The target is a DUF1488 domain-containing protein from Nitrobacteraceae.

Target sequence: MVLAQGEFKTYDSDRDVVRFTMKNGDAEVPCAISTSAMDNLDSPIKVSESQREAQFMRLRPRIEERAARKILDAEFEGRPAGIILRSIDFRTSDKLHVA

Starting nanobody, numbered sequentially along its chain: QVQLQESGGGLVQAGGSLTLSCAVSGLTISNANMGWFRQAPGKEREFVAAIFGTFRLTYYTDSVKGRFTISRDNAKNTVFLQMNSLKPEDTAVYYCAANENTRGRYYNRPDYYNYWGQGTQVTVSS

This is the structural model for those sequences.
Amino acid sequence: MVLAQGEFKTYDSDRDVVRFTMKNGDAEVPCAISTSAMDNLDSPIKVSESQREAQFMRLRPRIEERAARKILDAEFEGRPAGIILRSIDFRTSDKLHVA
Amino acid sequence: QVQLQESGGGLVQAGGSLTLSCAVSGLTISNANMGWFRQAPGKEREFVAAIFGTFRLTYYTDSVKGRFTISRDNAKNTVFLQMNSLKPEDTAVYYCAANENTRGRYYNRPDYYNYWGQGTQVTVSS
């Protein structure tokens, strides 16, 4: 299995996700990340809807690393099946215990 | 009528190679999650390898990584397990299994799979 960078697909305002892909050879794995997850990663930067692609591109290494880990762990969900990233996917227990 | 038929088992010396085949009818393997399991006498059936049809993602148990390769031929609707560097502990009955659902987290559990073949014996002599 060889996972590689895919493509940005779209900002889906109805679902509040950015849709993108990861590649496994010539196959594409459909992925999405919530805009709230991106905003949390990008804090304190605030973006408008027209800036969601640019926001994705600057966060892309972190987004794709997390998507790859879900793929390796077979954490598929949705119909059709794919990877969905939410704010919880970028938290650790250490961050929750800081204070 | 989903049917899975394994073939290619046999007796081989340690260090040798075998290719197992699983011919599938009644479902399209490019849309299915396919797995190989094995069962040695007195042991529970254990996961060996899986291929997720939609994304061609492959998963292996640790003891076979680097030695075994799961693959498929969609035109023949057939799944393969290439087994290299065989060891006596690989001796088992090997089963092909299929699941048409796309939930993936449980691919290494036998109860994840809806359809099973009859099995093919692999015996690795020292």

All structures and binding changes described here are computed predictions, not measurements.

The first candidate, G53M+T54V+T102V+R103N, is predicted to be helpful and becomes the best design so far. In the binder's CDR3, T102 only grazes target F76 and A81, whereas valine rests against A81, plausibly because a methyl suits alanine better than a hydroxyl does. Binder N103 and V54 make light contact and M53 nothing lasting, but no single mutation can take the credit.

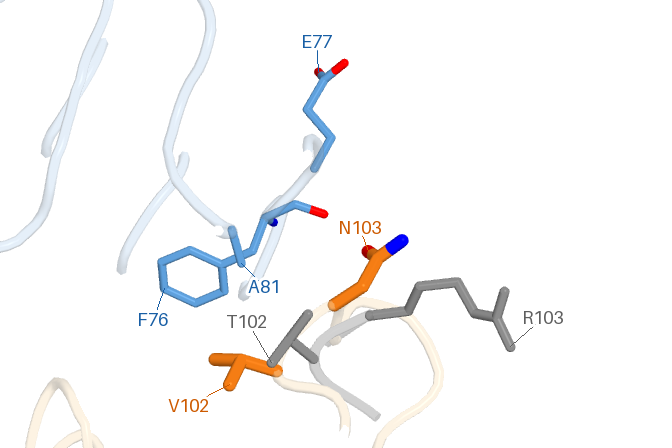
R103N and T102V near target F76, E77 and A81, with old side chains gray, new ones orange and target residues blue. Each close-up shows one of several predicted models, with close polar atoms joined by dashes; only those that persist from model to model count as bonds in the text.

R56N+T58S+V102A+Y107W ranks about level and is not kept. The binder gives up its salt bridge to target D26, loosens its hold on A81 and loses the backbone hydrogen bond from its R105 to target A74. The tryptophan's new hydrogen bond to the A74 backbone may compensate.

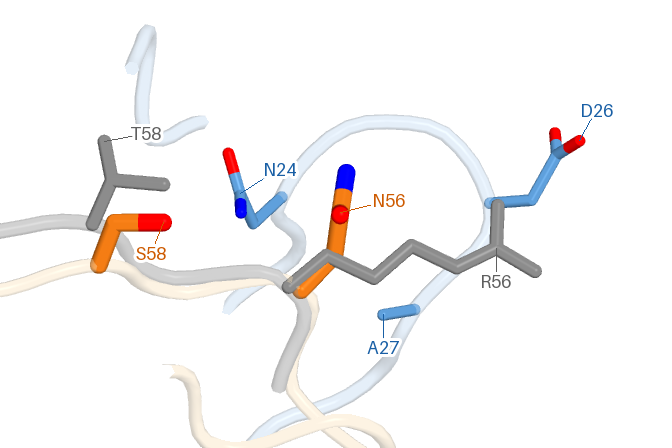
R56N and T58S beside target N24, D26 and A27.

F52Y+L57E+Y59K+V102Y ranks far lower. In CDR2, binder L57 ordinarily lies against target M1, N24, I71 and F76, and binder Y59 against target L72 and A74. The candidate cannot be placed reliably, but charges are probably a poor match for this largely nonpolar surface.

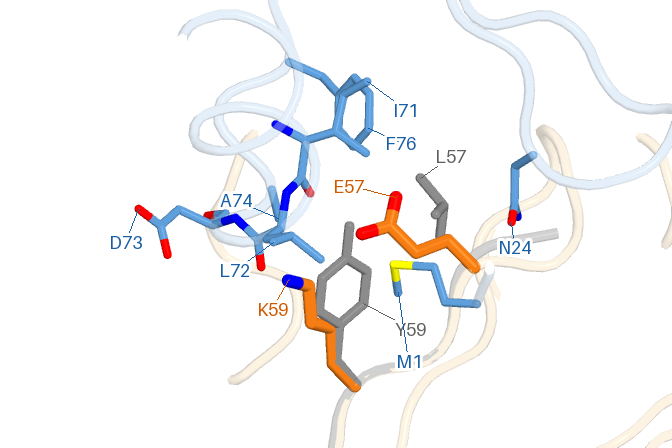
L57E and Y59K overlaid on the earlier pose, near target M1, I71, L72 and F76.

With F52L+F55A the design ranks far higher, and both mutations are carried forward. These smaller CDR2 residues touch less of the target: leucine retains F76, and alanine retains V29 and a backbone hydrogen bond to N24. Although binder R56 loses its own bond to N24, binder V54 now settles against target F76 and A81, and binder G104 gains a backbone hydrogen bond with target A74. Removing the rings may let both loops sit closer.

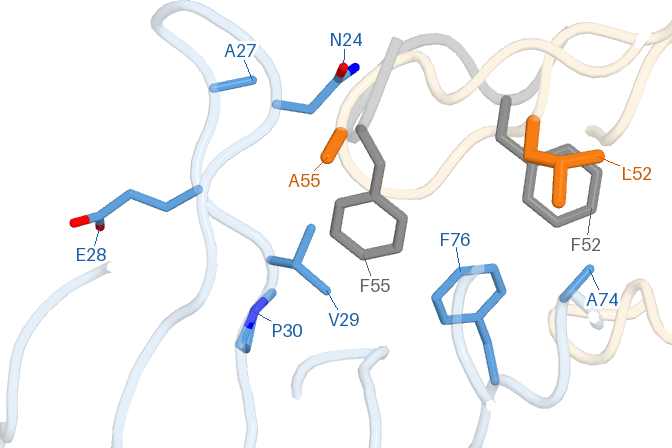
F55A and F52L with target V29, P30, A74 and F76.

N31T+N99S+Y107R+N114S is predicted to help and is adopted. Binder R107 leans on target A74 as the tyrosine did, and the other mutated positions have no stable contact. The contacts do not explain the gain.

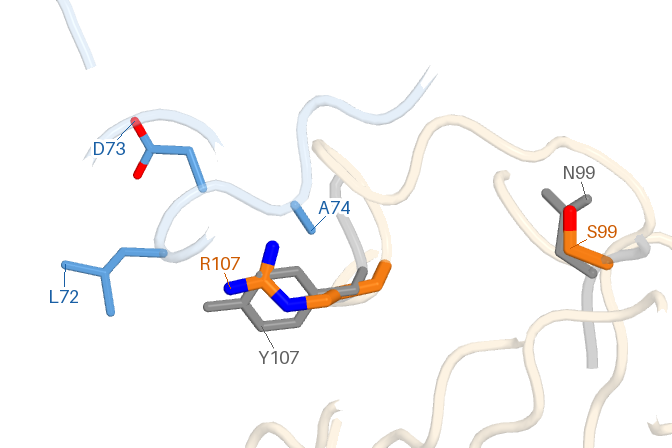
Y107R and N99S with target L72, D73 and A74.

L52F+V54T+V102T+N103D ranks lower and is set aside. The phenylalanine regains target A74, and binder T54 hydrogen-bonds to the backbone of target A81. However, binder position 102 leaves target E77, and binder R105 loses its backbone bond with A74. New contacts evidently need not add up to a better interface.

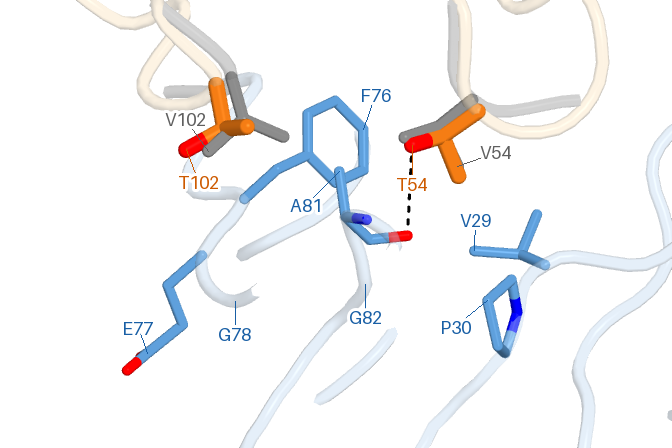
V54T and V102T near target V29, F76, E77 and A81.

R56G+N101T+Y106D ranks higher, giving a new best design so far. Glycine removes the salt bridge to target D26, while the other mutations lie off the interface. Binder L57 shifts from target I71 to V29, and binder A55 loses its bond to target N24. The salt bridge appears dispensable, as charge pairs competing with water often are, but the source of the gain is unclear.

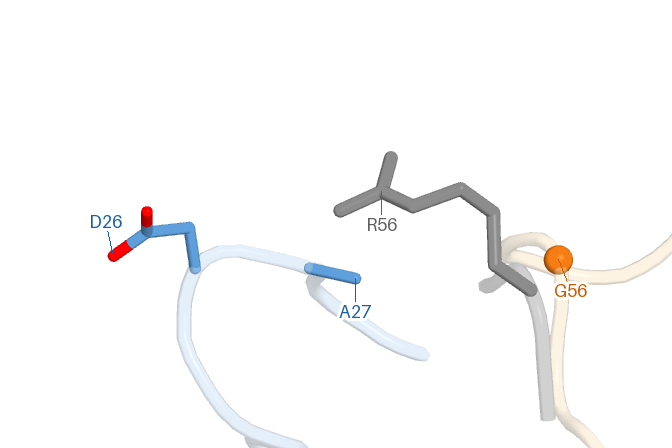
R56G beside target D26 and A27.

L57Y+T58D+R105W is predicted to be very harmful, and no dependable complex emerges. Binder L57 had fitted among target M1, N24, V29 and F76, where tyrosine may be too large. The tryptophan could also disturb the binder's backbone bond to target A74.

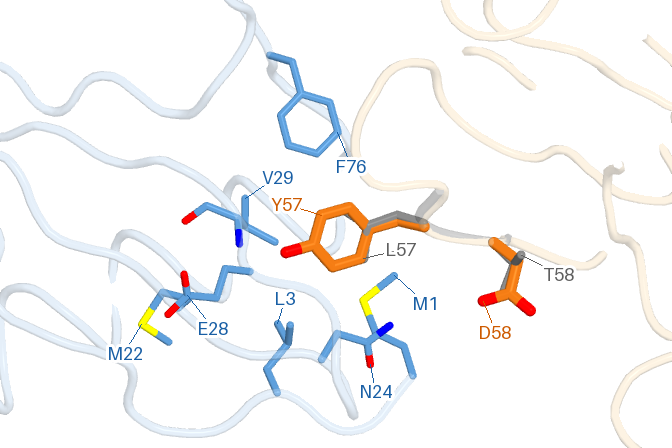
L57Y and T58D overlaid on the earlier pose, near target M1, N24, V29 and F76.

The pair L52G+A55Y ranks much lower. Glycine has no side chain to cover target F76, and the tyrosine meets target P30 instead of V29. Binder L57 also loses target M1 and V29, and binder N103 its backbone bond with F76. Opening a gap and adding bulk nearby may unseat both loops.

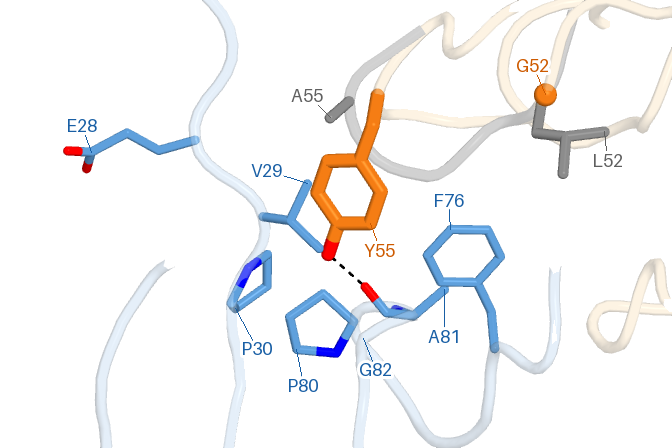
A55Y and L52G with target V29, P30 and F76.

V54I+L57I+T58I+Y59F is predicted to do considerable harm, conservative though it looks. Phenylalanine lacks tyrosine's hydroxyl, and the hydrogen bond to the backbone of target I71 disappears, along with this residue's contact with target M1. Binder positions 55 and 57 both lose target V29, suggesting that exact shape matters as well as nonpolar character.

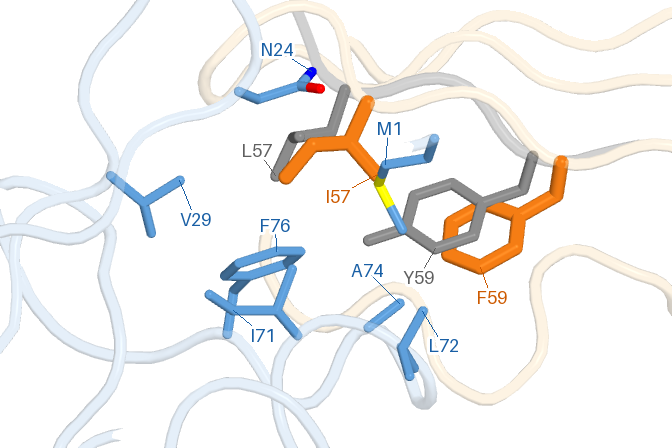
L57I and Y59F among target M1, V29, I71 and L72.

A55G+V102T+N103S+R107Y ranks far below the best design so far. Binder G55 trades contact with target V29 for a backbone bond to N24. In CDR3, position 102 slips off target F76 and E77, and positions 103 and 104 lose their backbone bonds with target F76 and A74.

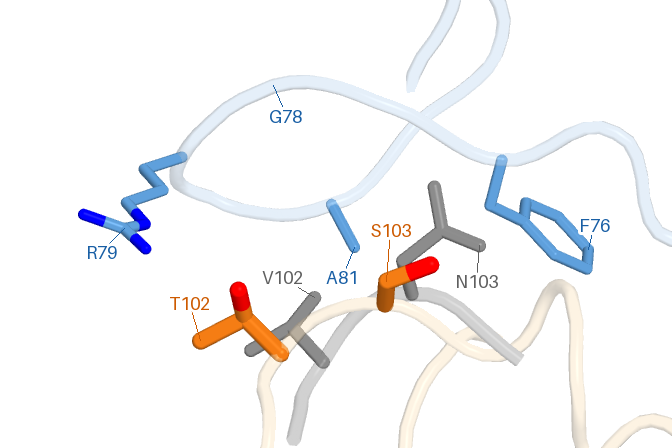
V102T and N103S near target F76, G78, R79 and A81, with the old binder overlaid on the new pose.

For V54I+L57S+G104R+R107N, the predicted harm is large and the binding arrangement is uncertain. Serine is probably too small and polar to replace leucine against target V29 and F76. Arginine may crowd the spot where binder G104 bonds with target A74.

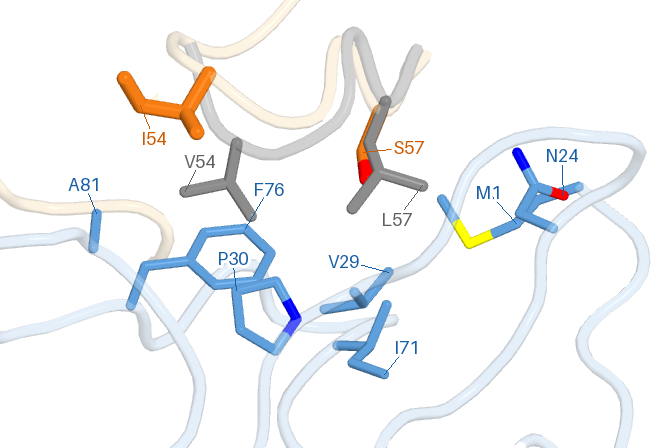
V54I and L57S overlaid on the earlier pose, near target M1, V29, F76 and A81.

L57F+Y59E+G104K also ranks far lower, with no trustworthy placement. Judging from the old contacts, glutamate puts a charge where a ring covered target M1, L72 and A74, and the other mutations add bulk at close-fitting sites.

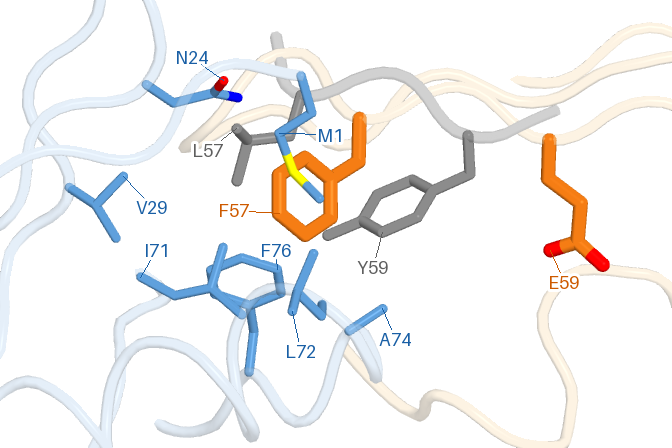
L57F and Y59E with target M1, I71, L72 and F76.

A55G+V102T+R107Y is predicted to be strongly harmful, so the earlier candidate containing these mutations did not need N103S to fall. Binder position 55 again leaves target V29, and position 102 leaves target F76. Binder N103, though unchanged, loses its backbone bond with F76, which suggests that this bond depends on how other residues seat the loop.

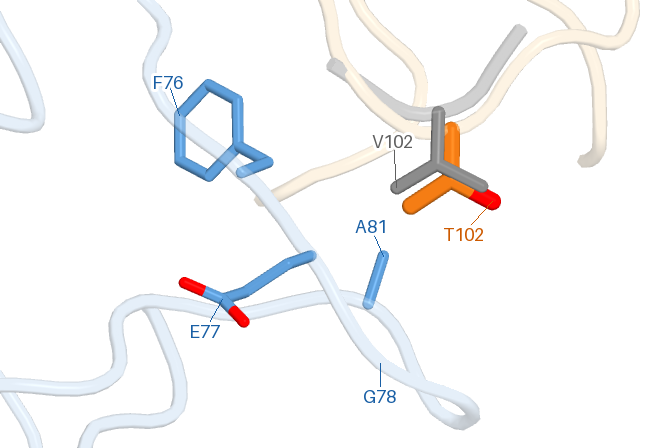
V102T beside target F76, E77, G78 and A81.

V102I+G104Y+R107L ranks much lower. The tyrosine finds target F76 and A81, but binder residues 103 to 105 lose their backbone bonds with target F76 and A74, and binder I102 and L107 make only glancing contact. The ring may wedge the backbones apart.

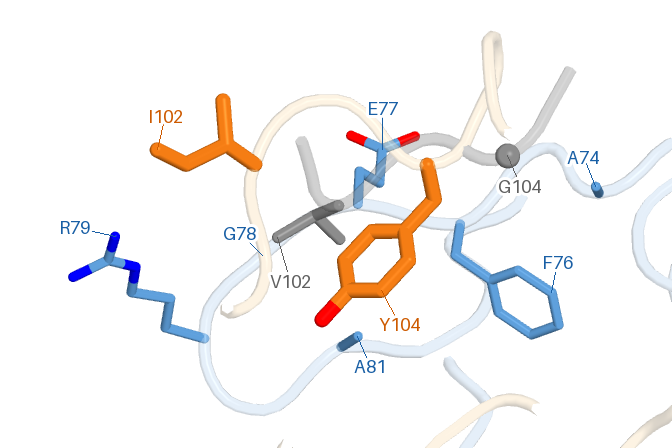
V102I and G104Y near target A74, F76, R79 and A81.

V54A+Y59M+G104N+R107L is predicted to be very harmful, and its contacts cannot be assigned with confidence. Alanine offers less surface to target F76 and A81, methionine cannot reproduce tyrosine's hydrogen bond to target I71, and asparagine may hinder the approach to target A74.

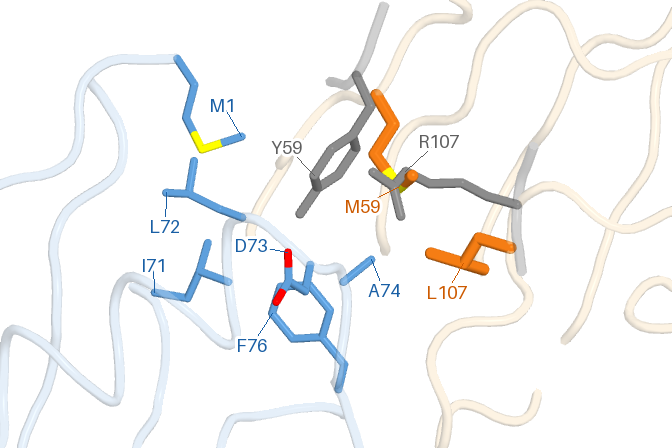
Y59M and R107L with target M1, I71, L72 and A74.

T58P+Y59N+N103D+G104R ranks far lower and has no reliable docked structure. It removes the ring lying on target L72 and alters CDR3 residues that bond to the backbone of target A74 and F76. Proline may also distort CDR2, but these effects cannot be separated.

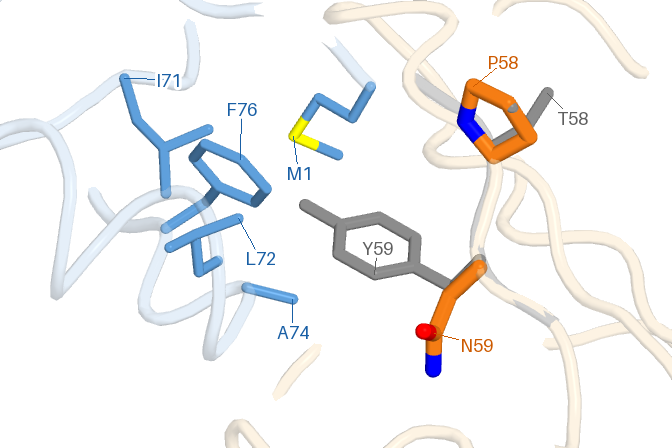
Y59N and T58P overlaid on the earlier pose, near target M1, I71, L72 and A74.

The best design overall combines G53M+T54V+T102V+R103N, F52L+F55A, N31T+N99S+Y107R+N114S and R56G+N101T+Y106D. It ranks far above the starting nanobody, and its interface is predicted with confidence.

Final sequence: QVQLQESGGGLVQAGGSLTLSCAVSGLTISTANMGWFRQAPGKEREFVAAILMVAGLTYYTDSVKGRFTISRDNAKNTVFLQMNSLKPEDTAVYYCAASETVNGRDRNRPDYYSYWGQGTQVTVSS

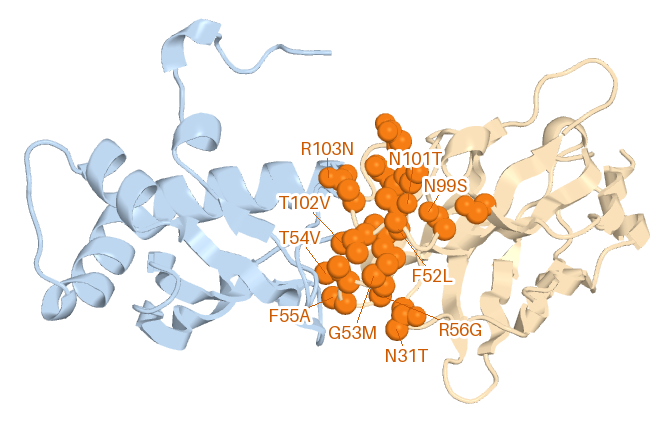
The whole final complex, with the target pale blue, the binder pale orange and side chains that differ from the start as orange spheres.

Against this target, the predictions favor compact nonpolar side chains around target F76 and V29: leucine at binder positions 52 and 57, valine at 54 and 102, and alanine at 55. They favor tyrosine at binder position 59, covering target M1, L72 and A74 while hydrogen-bonding to the I71 backbone. In CDR3, they favor binder N103, G104 and R105 pairing backbone to backbone with target F76 and A74, with binder R107 resting on A74. A salt bridge to target D26 appears unnecessary.

The predictions argue against charge or altered shape at binder positions 57 and 59, any side chain at 104, and combinations that loosen the backbone pairing or the contact with target V29. Because the mutations come in groups, each preference for a single position remains an inference.